# Varying a minibinder against a nuclear transport factor 2 family protein

A surface that mixes exposed hydrophobic side chains with carboxylates poses a double problem: a binder must cover the nonpolar patches without stranding charges away from water or a partner. This site, on a nuclear transport factor 2 family protein from Halomonadaceae, presented such a mixture along its helices, with aromatic residues nearby.

Target sequence: MEGTVHEKLLETRRQWYAAYIEGNVGQLDHIESDDFVLINEAGLQGKLDQLGNIAEAVAAGQWFARGSRAEDVTLRVLPLDDVVSIYGQGRIAEHDRSRPWLHFSELWCKENGEWRVLTLHFTTASAAA

Starting minibinder, 65 residues: SFEDLSPAEQREELRAMILEAAAGARAGKTDPPFQRARREFLEVLDIYSRQQRNPNRREFLFFYR

Modelled complex:
């Protein structure tokens, strides 16, 4: 039970995924560090590129369907002094749509008393663990 | 012009444009002034993204495939 001591962090993380699924760029802007970076097989994306791309996709009706949810099959929390690494395997589950599983790693830190995500790295998993 | 701004100024201007566009879309705005603002936002986003070497926008959205 590595994660129970960090209840506030895990609640903030739930809010982050909920905001992502909803396409709530204002909430994402609040939770993500100004230095936030997303990394995947295609390369690197900064915070403002991510938020702008989400805003455009939502406005175009090209975002997640209602009822979509984050689904983690494994999750580990690794506190490292001032930062916390959260990593595992998961996906966004969407109604009647098969989506690939992803390996992911998140780095979180506390900024001015609030948890903020600094990085997300993910890559496609060949199968659920 | 956007391209003449410092990197810090570009970030602040684009952030403001993103939040305005999202708020307007959430409010259901469709009037011509909003449509013009949205087109400007998309143009600025494209300029900024090219500067950041971000060629595959859809593939960069986390958890999205």
């Amino acid at each position: 039970m590595e994660g129970t001591v960090h209840e506030k962090l895990l609640e903030t993380r739930r809010q982050w995924y909920a905001a992502y699924i909803e396409g709530n760029v204002g909430q994402l802007d609040h939770i993500e560090s100004d230095d936030f970076v997303l990394i995947n097989e295609a390369g690197l994306q900064g915070k403002l590129d991510q938020l702008g791309n989400i805003a455009e996709a939502v406005a175009a009706g090209q975002w997640f369907a209602r009822g979509s949810r984050a689904e983690d099959v494994t999750l580990r929390v690794l506190p490292l002094d001032d930062v916390v690494s959260i990593y595992g395997q998961g996906r966004i589950a969407e109604h009647d749509r098969s989506r690939p599983w992803l390996h992911f790693s998140e780095l979180w830190c506390k900024e001015n008393g609030e948890w903020r995500v600094l990085t997300l790295h993910f890559t496609t998993a060949s199968a659920a663990a | 012009s956007f391209e003449d701004l410092s990197p810090a100024e570009q970030r602040e201007e684009l952030r403001a444009m993103i939040l305005e566009a999202a708020a307007g879309a959430r409010a259901g705005k469709t009037d011509p002034p909003f449509q013009r603002a949205r087109r400007e936002f998309l143009e600025v986003l494209d300029i900024y993204s090219r500067q950041q070497r971000n060629p595959n926008r859809r593939e960069f959205l986390f958890f999205y495939r």

Each round made one mutation in the parent sequence, the best design up to that point, and compared the two. All structures and binding effects were predicted by computation rather than measured in a laboratory.

## Round 1: E13K

E13K, in the binder's first helix, left predicted affinity about the same. Neither glutamate nor lysine made steady contact with the target, which probably explains why reversing the charge mattered little. Although binder Ile18 gained contact with target Val25, the mutation was not kept.

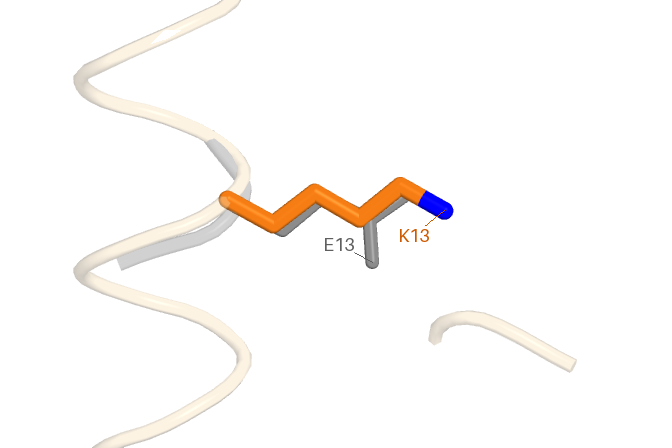
E13K, with the old side chain gray and the new one orange; target residues, blue in close-ups, are too distant to appear here. Each close-up shows one of several predicted models, with close polar atoms joined by dashes; only those that persist from model to model count as bonds in the text.

## Round 2: R26Y

R26Y, also in the first helix, was predicted to impair binding and was dropped. Arginine had only grazed target Gly23 and Asn24, and the tyrosine variant could not be placed reliably. Such light contacts hardly explained the loss, though a flexible cation may suit this acidic surface better than a rigid ring.

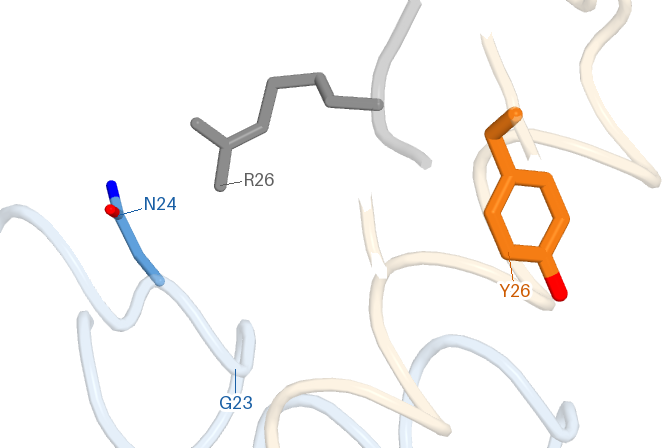
R26Y laid onto the parent pose, beside target Gly23 and Asn24.

## Round 3: L61W

Predicted affinity was essentially unchanged by L61W in the third helix, so leucine stayed. Both side chains rested against target Asn53 and Trp63. The larger indole found no additional partner, while binder Tyr64 lost its contact with target Phe64.

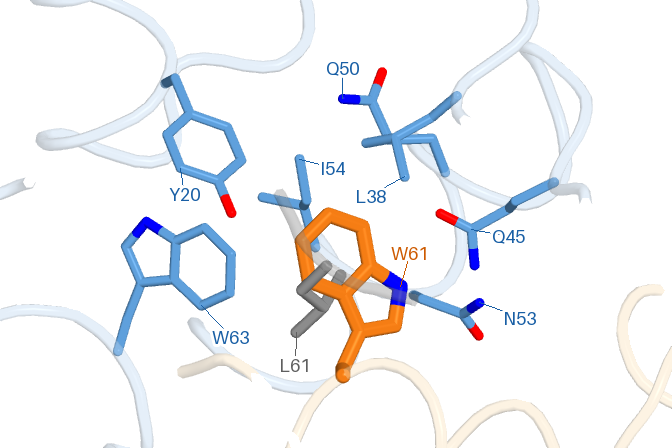
L61W among target residues including Tyr20, Asn53 and Trp63.

## Round 4: R65T

With R65T at the binder's C terminus, predicted affinity decreased, and arginine was retained. Binder Arg65 had formed a backbone hydrogen bond with target Arg97; the threonine variant gave no dependable pose. That bond alone did not clearly explain the preference for arginine.

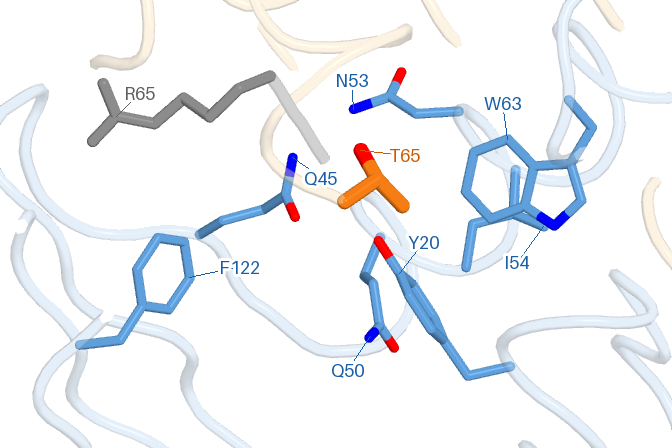
R65T laid onto the parent pose, with target residues including Tyr20, Trp63 and Phe122.

## Round 5: R15N

R15N in the first helix decreased predicted affinity and was set aside. Arginine had formed salt bridges with target Asp29 and Asp34, despite the nearby positive charge of target Lys47. The variant's placement was uncertain, but a short, neutral amide presumably could not replace those ion pairs.

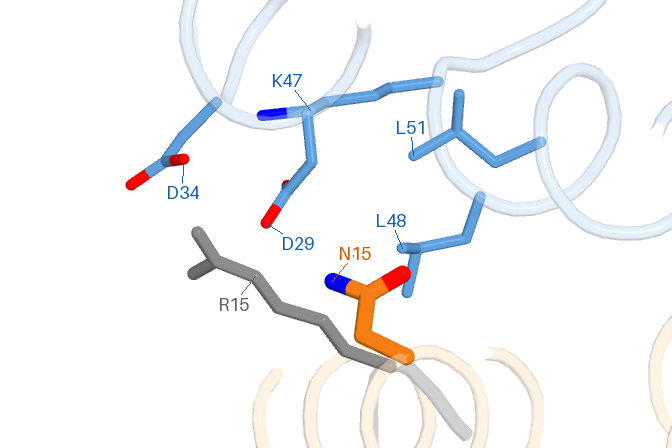
R15N laid onto the parent pose, near target Asp29, Asp34 and Lys47.

## Round 6: A22G

A22G in the first helix increased predicted affinity greatly and entered the parent sequence. Alanine had brushed target Val25, and glycine lightly touched both Val25 and Ala55. Elsewhere, binder Ile18, Arg26 and Arg38 gained packing against target Val25, Asn24 and Ala59, respectively. Glycine usually costs helix stability, but removing the methyl group may have let the surfaces settle closer.

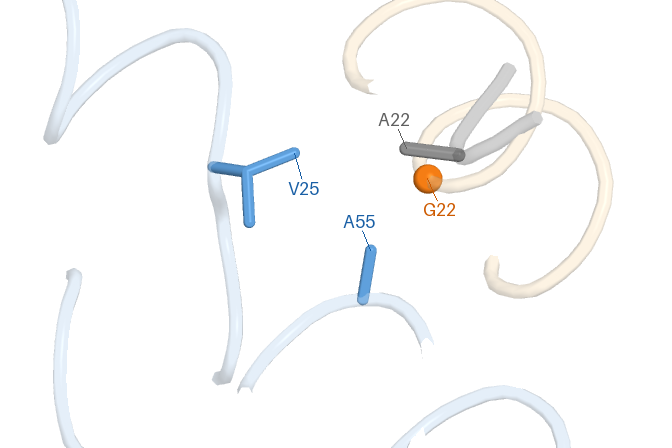
A22G beside target Val25 and Ala55.

## Round 7: Y48L

Y48L in the second helix was predicted to impair binding severely and was discarded. Tyrosine had lain against target Leu48 and Asp49, whereas the variant had no trustworthy binding geometry. A broad ring with a polar tip plausibly covers this mixed patch better than leucine can.

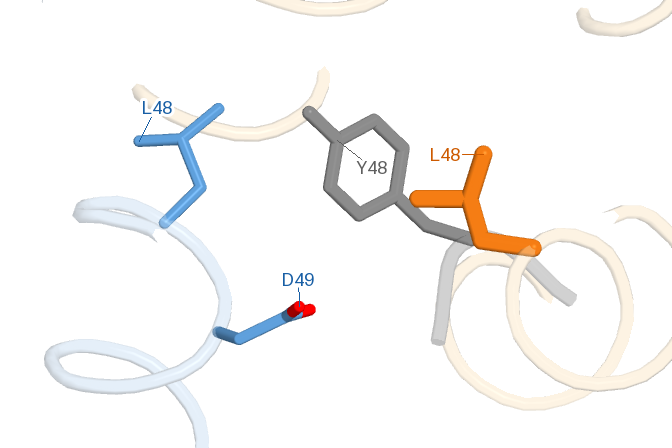
Y48L beside target Leu48 and Asp49.

## Round 8: R26L

Predicted affinity decreased sharply with R26L, and the parent sequence stood. Binder Arg26 had by now settled against target Asn24; with leucine, the complex could not be modelled confidently. Together with the tyrosine result, this suggested that the position favored a long, positively charged side chain over hydrophobic bulk.

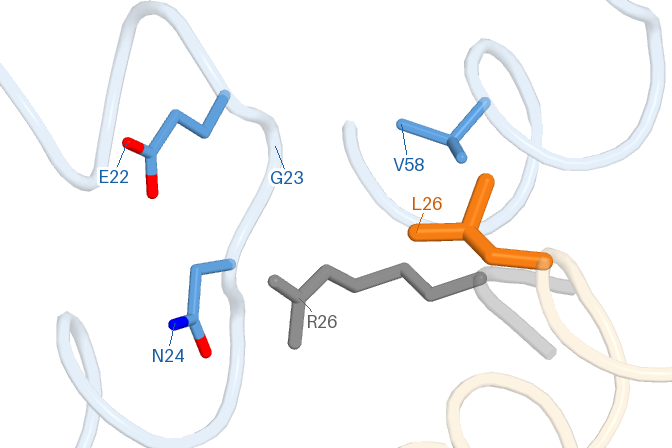
R26L laid onto the parent pose, near target Glu22, Gly23, Asn24 and Val58.

## Round 9: G22M

G22M brought a large decrease in predicted affinity, so glycine remained. It had just reached target Val25 and Ala55, and methionine yielded no reliable arrangement. The order of preference, glycine over alanine and methionine, implied that there was little room for a side chain here.

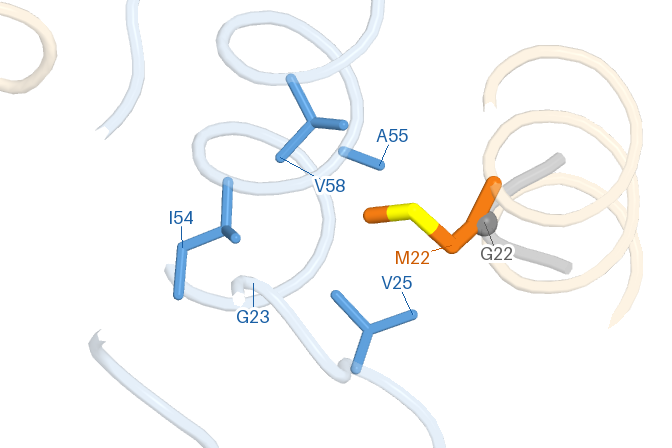
G22M among target residues including Val25, Ala55 and Val58.

## Round 10: R15N

Repeated in the parent sequence carrying Gly22, R15N was predicted to impair binding strongly and was again rejected. Arginine had still paired with target Asp29 and Asp34, and asparagine again left the pose unresolved. The added packing elsewhere apparently could not substitute for these salt bridges.

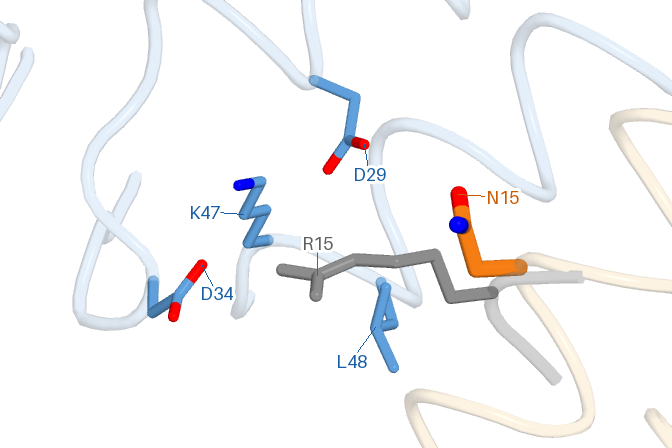
R15N laid onto the parent pose, with target Asp29, Asp34, Lys47 and Leu48.

## Round 11: R11L

R11L in the first helix decreased predicted affinity steeply and was not adopted. Arginine had packed against target Leu48, yet leucine, seemingly a natural partner, produced no credible pose. Arginine's reach or charge may have mattered, although its packing contact could not settle the question.

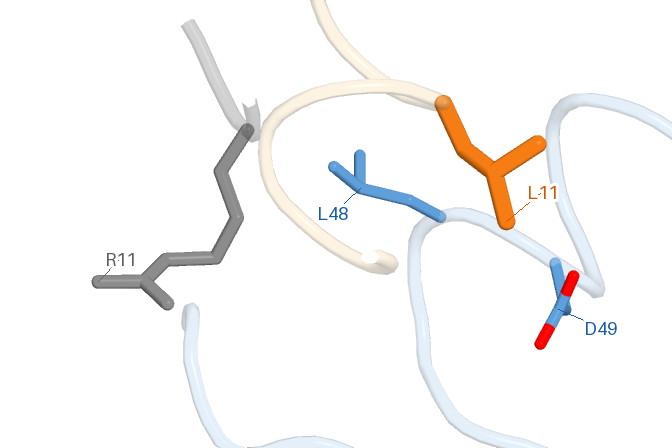
R11L laid onto the parent pose, beside target Leu48 and Asp49.

## Round 12: Y64F

Y64F in the binder's C-terminal tail made no appreciable difference to predicted affinity, and tyrosine was kept. Tyrosine had skimmed target Gln62 and Arg99. Phenylalanine nestled among target Tyr20, Phe64, Ile92, Arg99 and Leu102, with a backbone hydrogen bond to Arg99, while binder Phe63 gained contact with target Tyr20 and Leu38. The richer packing brought no advantage, perhaps because the tail had several comparable arrangements.

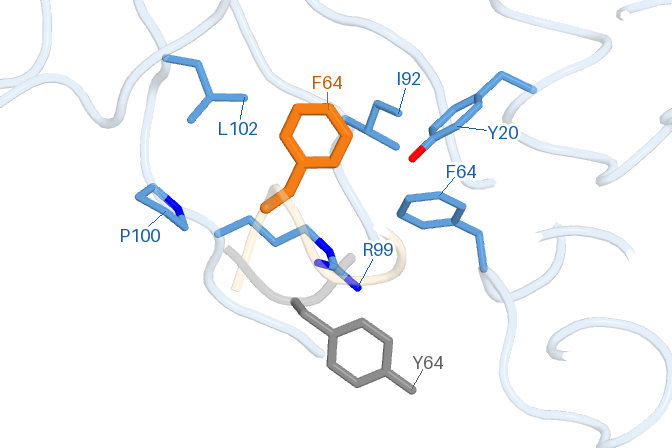
Y64F with the old binder laid onto the new pose, among target Tyr20, Phe64, Ile92, Arg99 and Leu102.

## Round 13: A21V

A21V in the first helix was predicted to improve binding substantially and was carried forward. Neither residue touched the target consistently, so direct contacts did not explain the gain. Valine may have improved packing within the binder itself.

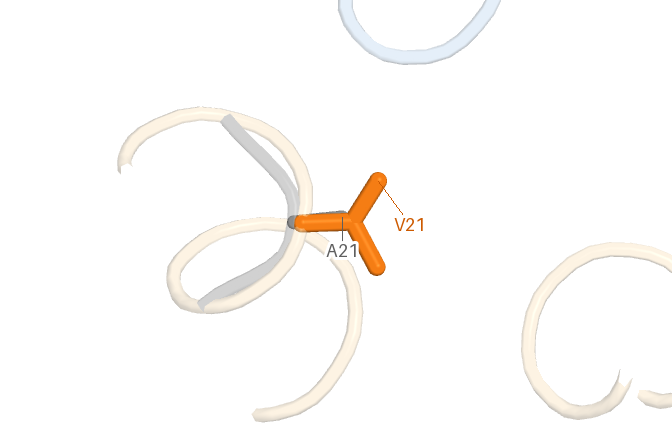
A21V, with no target residue close enough to draw.

## Round 14: R53G

Predicted affinity increased with R53G, which joined Val21 and Gly22 in the parent sequence. This position, in the loop between the second and third helices, had no lasting target contact before or after. Binder Arg15 regained the salt bridge to target Asp34 seen in earlier models. Glycine may have eased the turn, an indirect effect that the contacts could not establish.

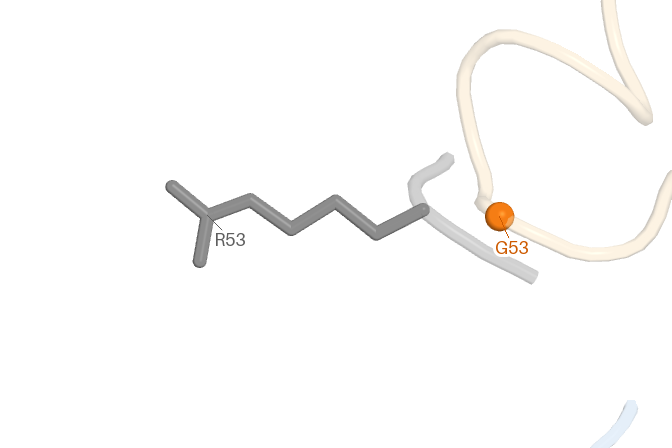
R53G, with no target residue near enough to appear.

## Round 15: S49Y

S49Y in the second helix greatly decreased predicted affinity, and serine stayed. Serine had hydrogen-bonded to target Asp49. Tyrosine packed against that residue and formed hydrogen bonds to its backbone and to target Asn53. These contacts did not account for the loss; possibly the bulky ring fitted less comfortably than the small hydroxyl side chain.

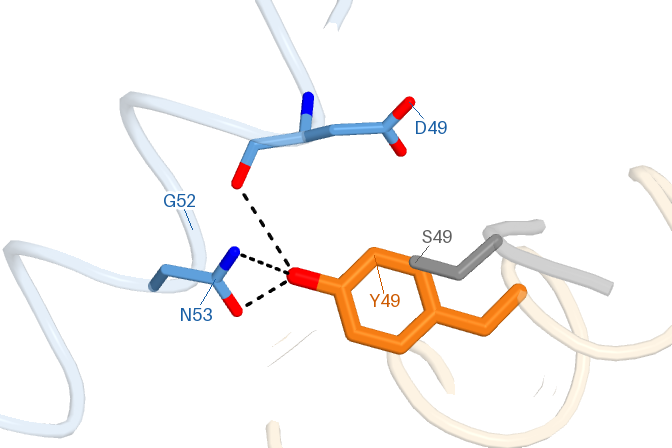
S49Y beside target Asp49, Gly52 and Asn53.

## Round 16: L45F

A large decrease in predicted affinity followed L45F in the second helix, which was discarded. Leucine had sat against target Gly52. With phenylalanine the binder shifted, leaving the ring in glancing contact with target Ser105 and His121. Binder Ile18 lost its packing on target Leu48, and binder Arg26 and Arg38 lost their salt bridges to target Glu22 and Glu56. The ring was probably too large for this close approach between helices.

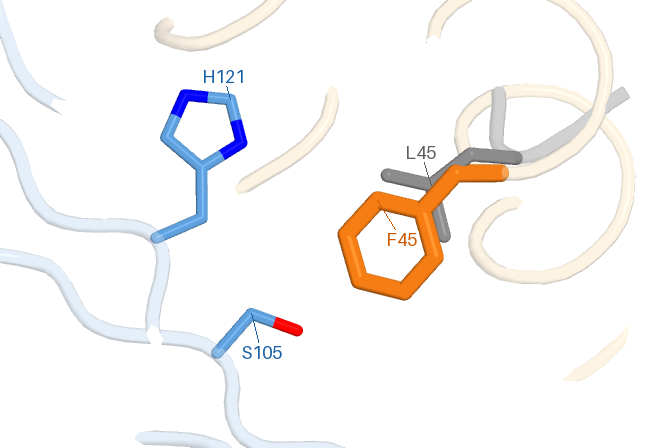
L45F with the old binder laid onto the new pose, near target Ser105 and His121.

## Round 17: R38I

R38I, also in the second helix, was predicted to impair binding heavily and was not kept. Arginine had paired with target Glu56 and leaned on target Ala59; isoleucine held no steady contact. The binder moved, and its Arg15 and Arg26 lost their salt bridges to target Asp34 and Glu22. Arg38 therefore seemed to help fix the binder's orientation.

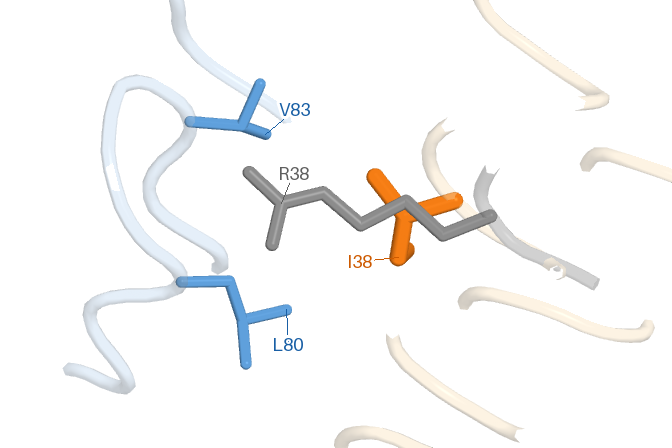
R38I with the old binder laid onto the new pose, near target Leu80 and Val83.

## Round 18: Y64D

Predicted affinity held roughly level with Y64D, and the parent sequence was retained. Tyrosine had made a backbone hydrogen bond with target Tyr20 and packed against target Arg99, Leu102 and Phe122; aspartate scarcely reached Arg99. Binder Arg65 lost contact with target Phe122, while binder Phe60 gained contact with target Gly43 and Leu44. The similar results for tyrosine, phenylalanine and aspartate suggested an adaptable tail.

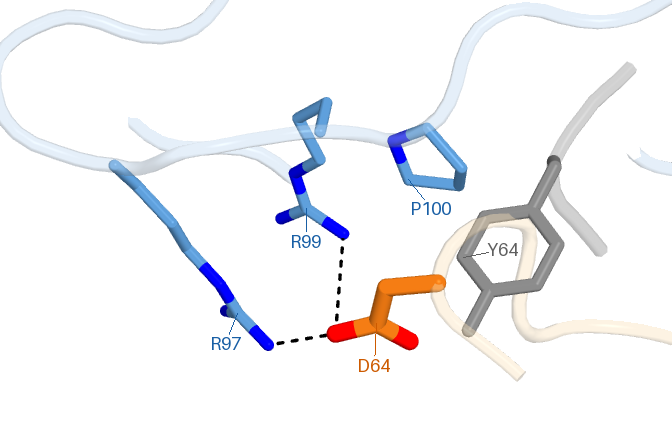
Y64D with the old binder laid onto the new pose, near target Arg97, Arg99 and Pro100.

## The design carrying A21V, A22G and R53G

The best design overall combined these three mutations and had far higher predicted affinity than the start.

Final sequence: SFEDLSPAEQREELRAMILEVGAGARAGKTDPPFQRARREFLEVLDIYSRQQGNPNRREFLFFYR

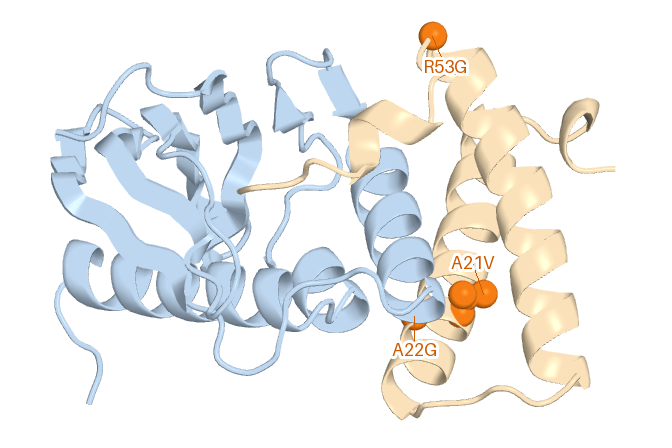
The final complex, with the target pale blue, the binder pale orange, and the changes A21V, A22G and R53G as orange spheres.

## What this target wants from a binder

The predictions favored a closely fitting nonpolar center built from the binder's first two helices. Binder Leu14, Ile18 and Tyr48 covered target Leu48, while binder Ile18, Phe41 and Leu45 met target Gly52. Size appeared important: the binder fared best with glycine at 22, leucine at 45, tyrosine at 48 and serine at 49.

Around that center, the models favored arginines. Binder Arg15 paired with target Asp29 and Asp34, binder Arg26 with target Glu22, and binder Arg38 with target Glu56. Arginine was also preferred at binder positions 11 and 65, the latter reaching target Asp72 in the final model. Away from the interface, binder Val21 and Gly53 were favored, while positions 13, 61 and 64 tolerated the substitutions tried.

The predictions argued against replacing these interface arginines with neutral residues, trading the ring at binder position 48 for leucine, or adding bulk at 22, 45 or 49, even where the larger side chain made new contacts.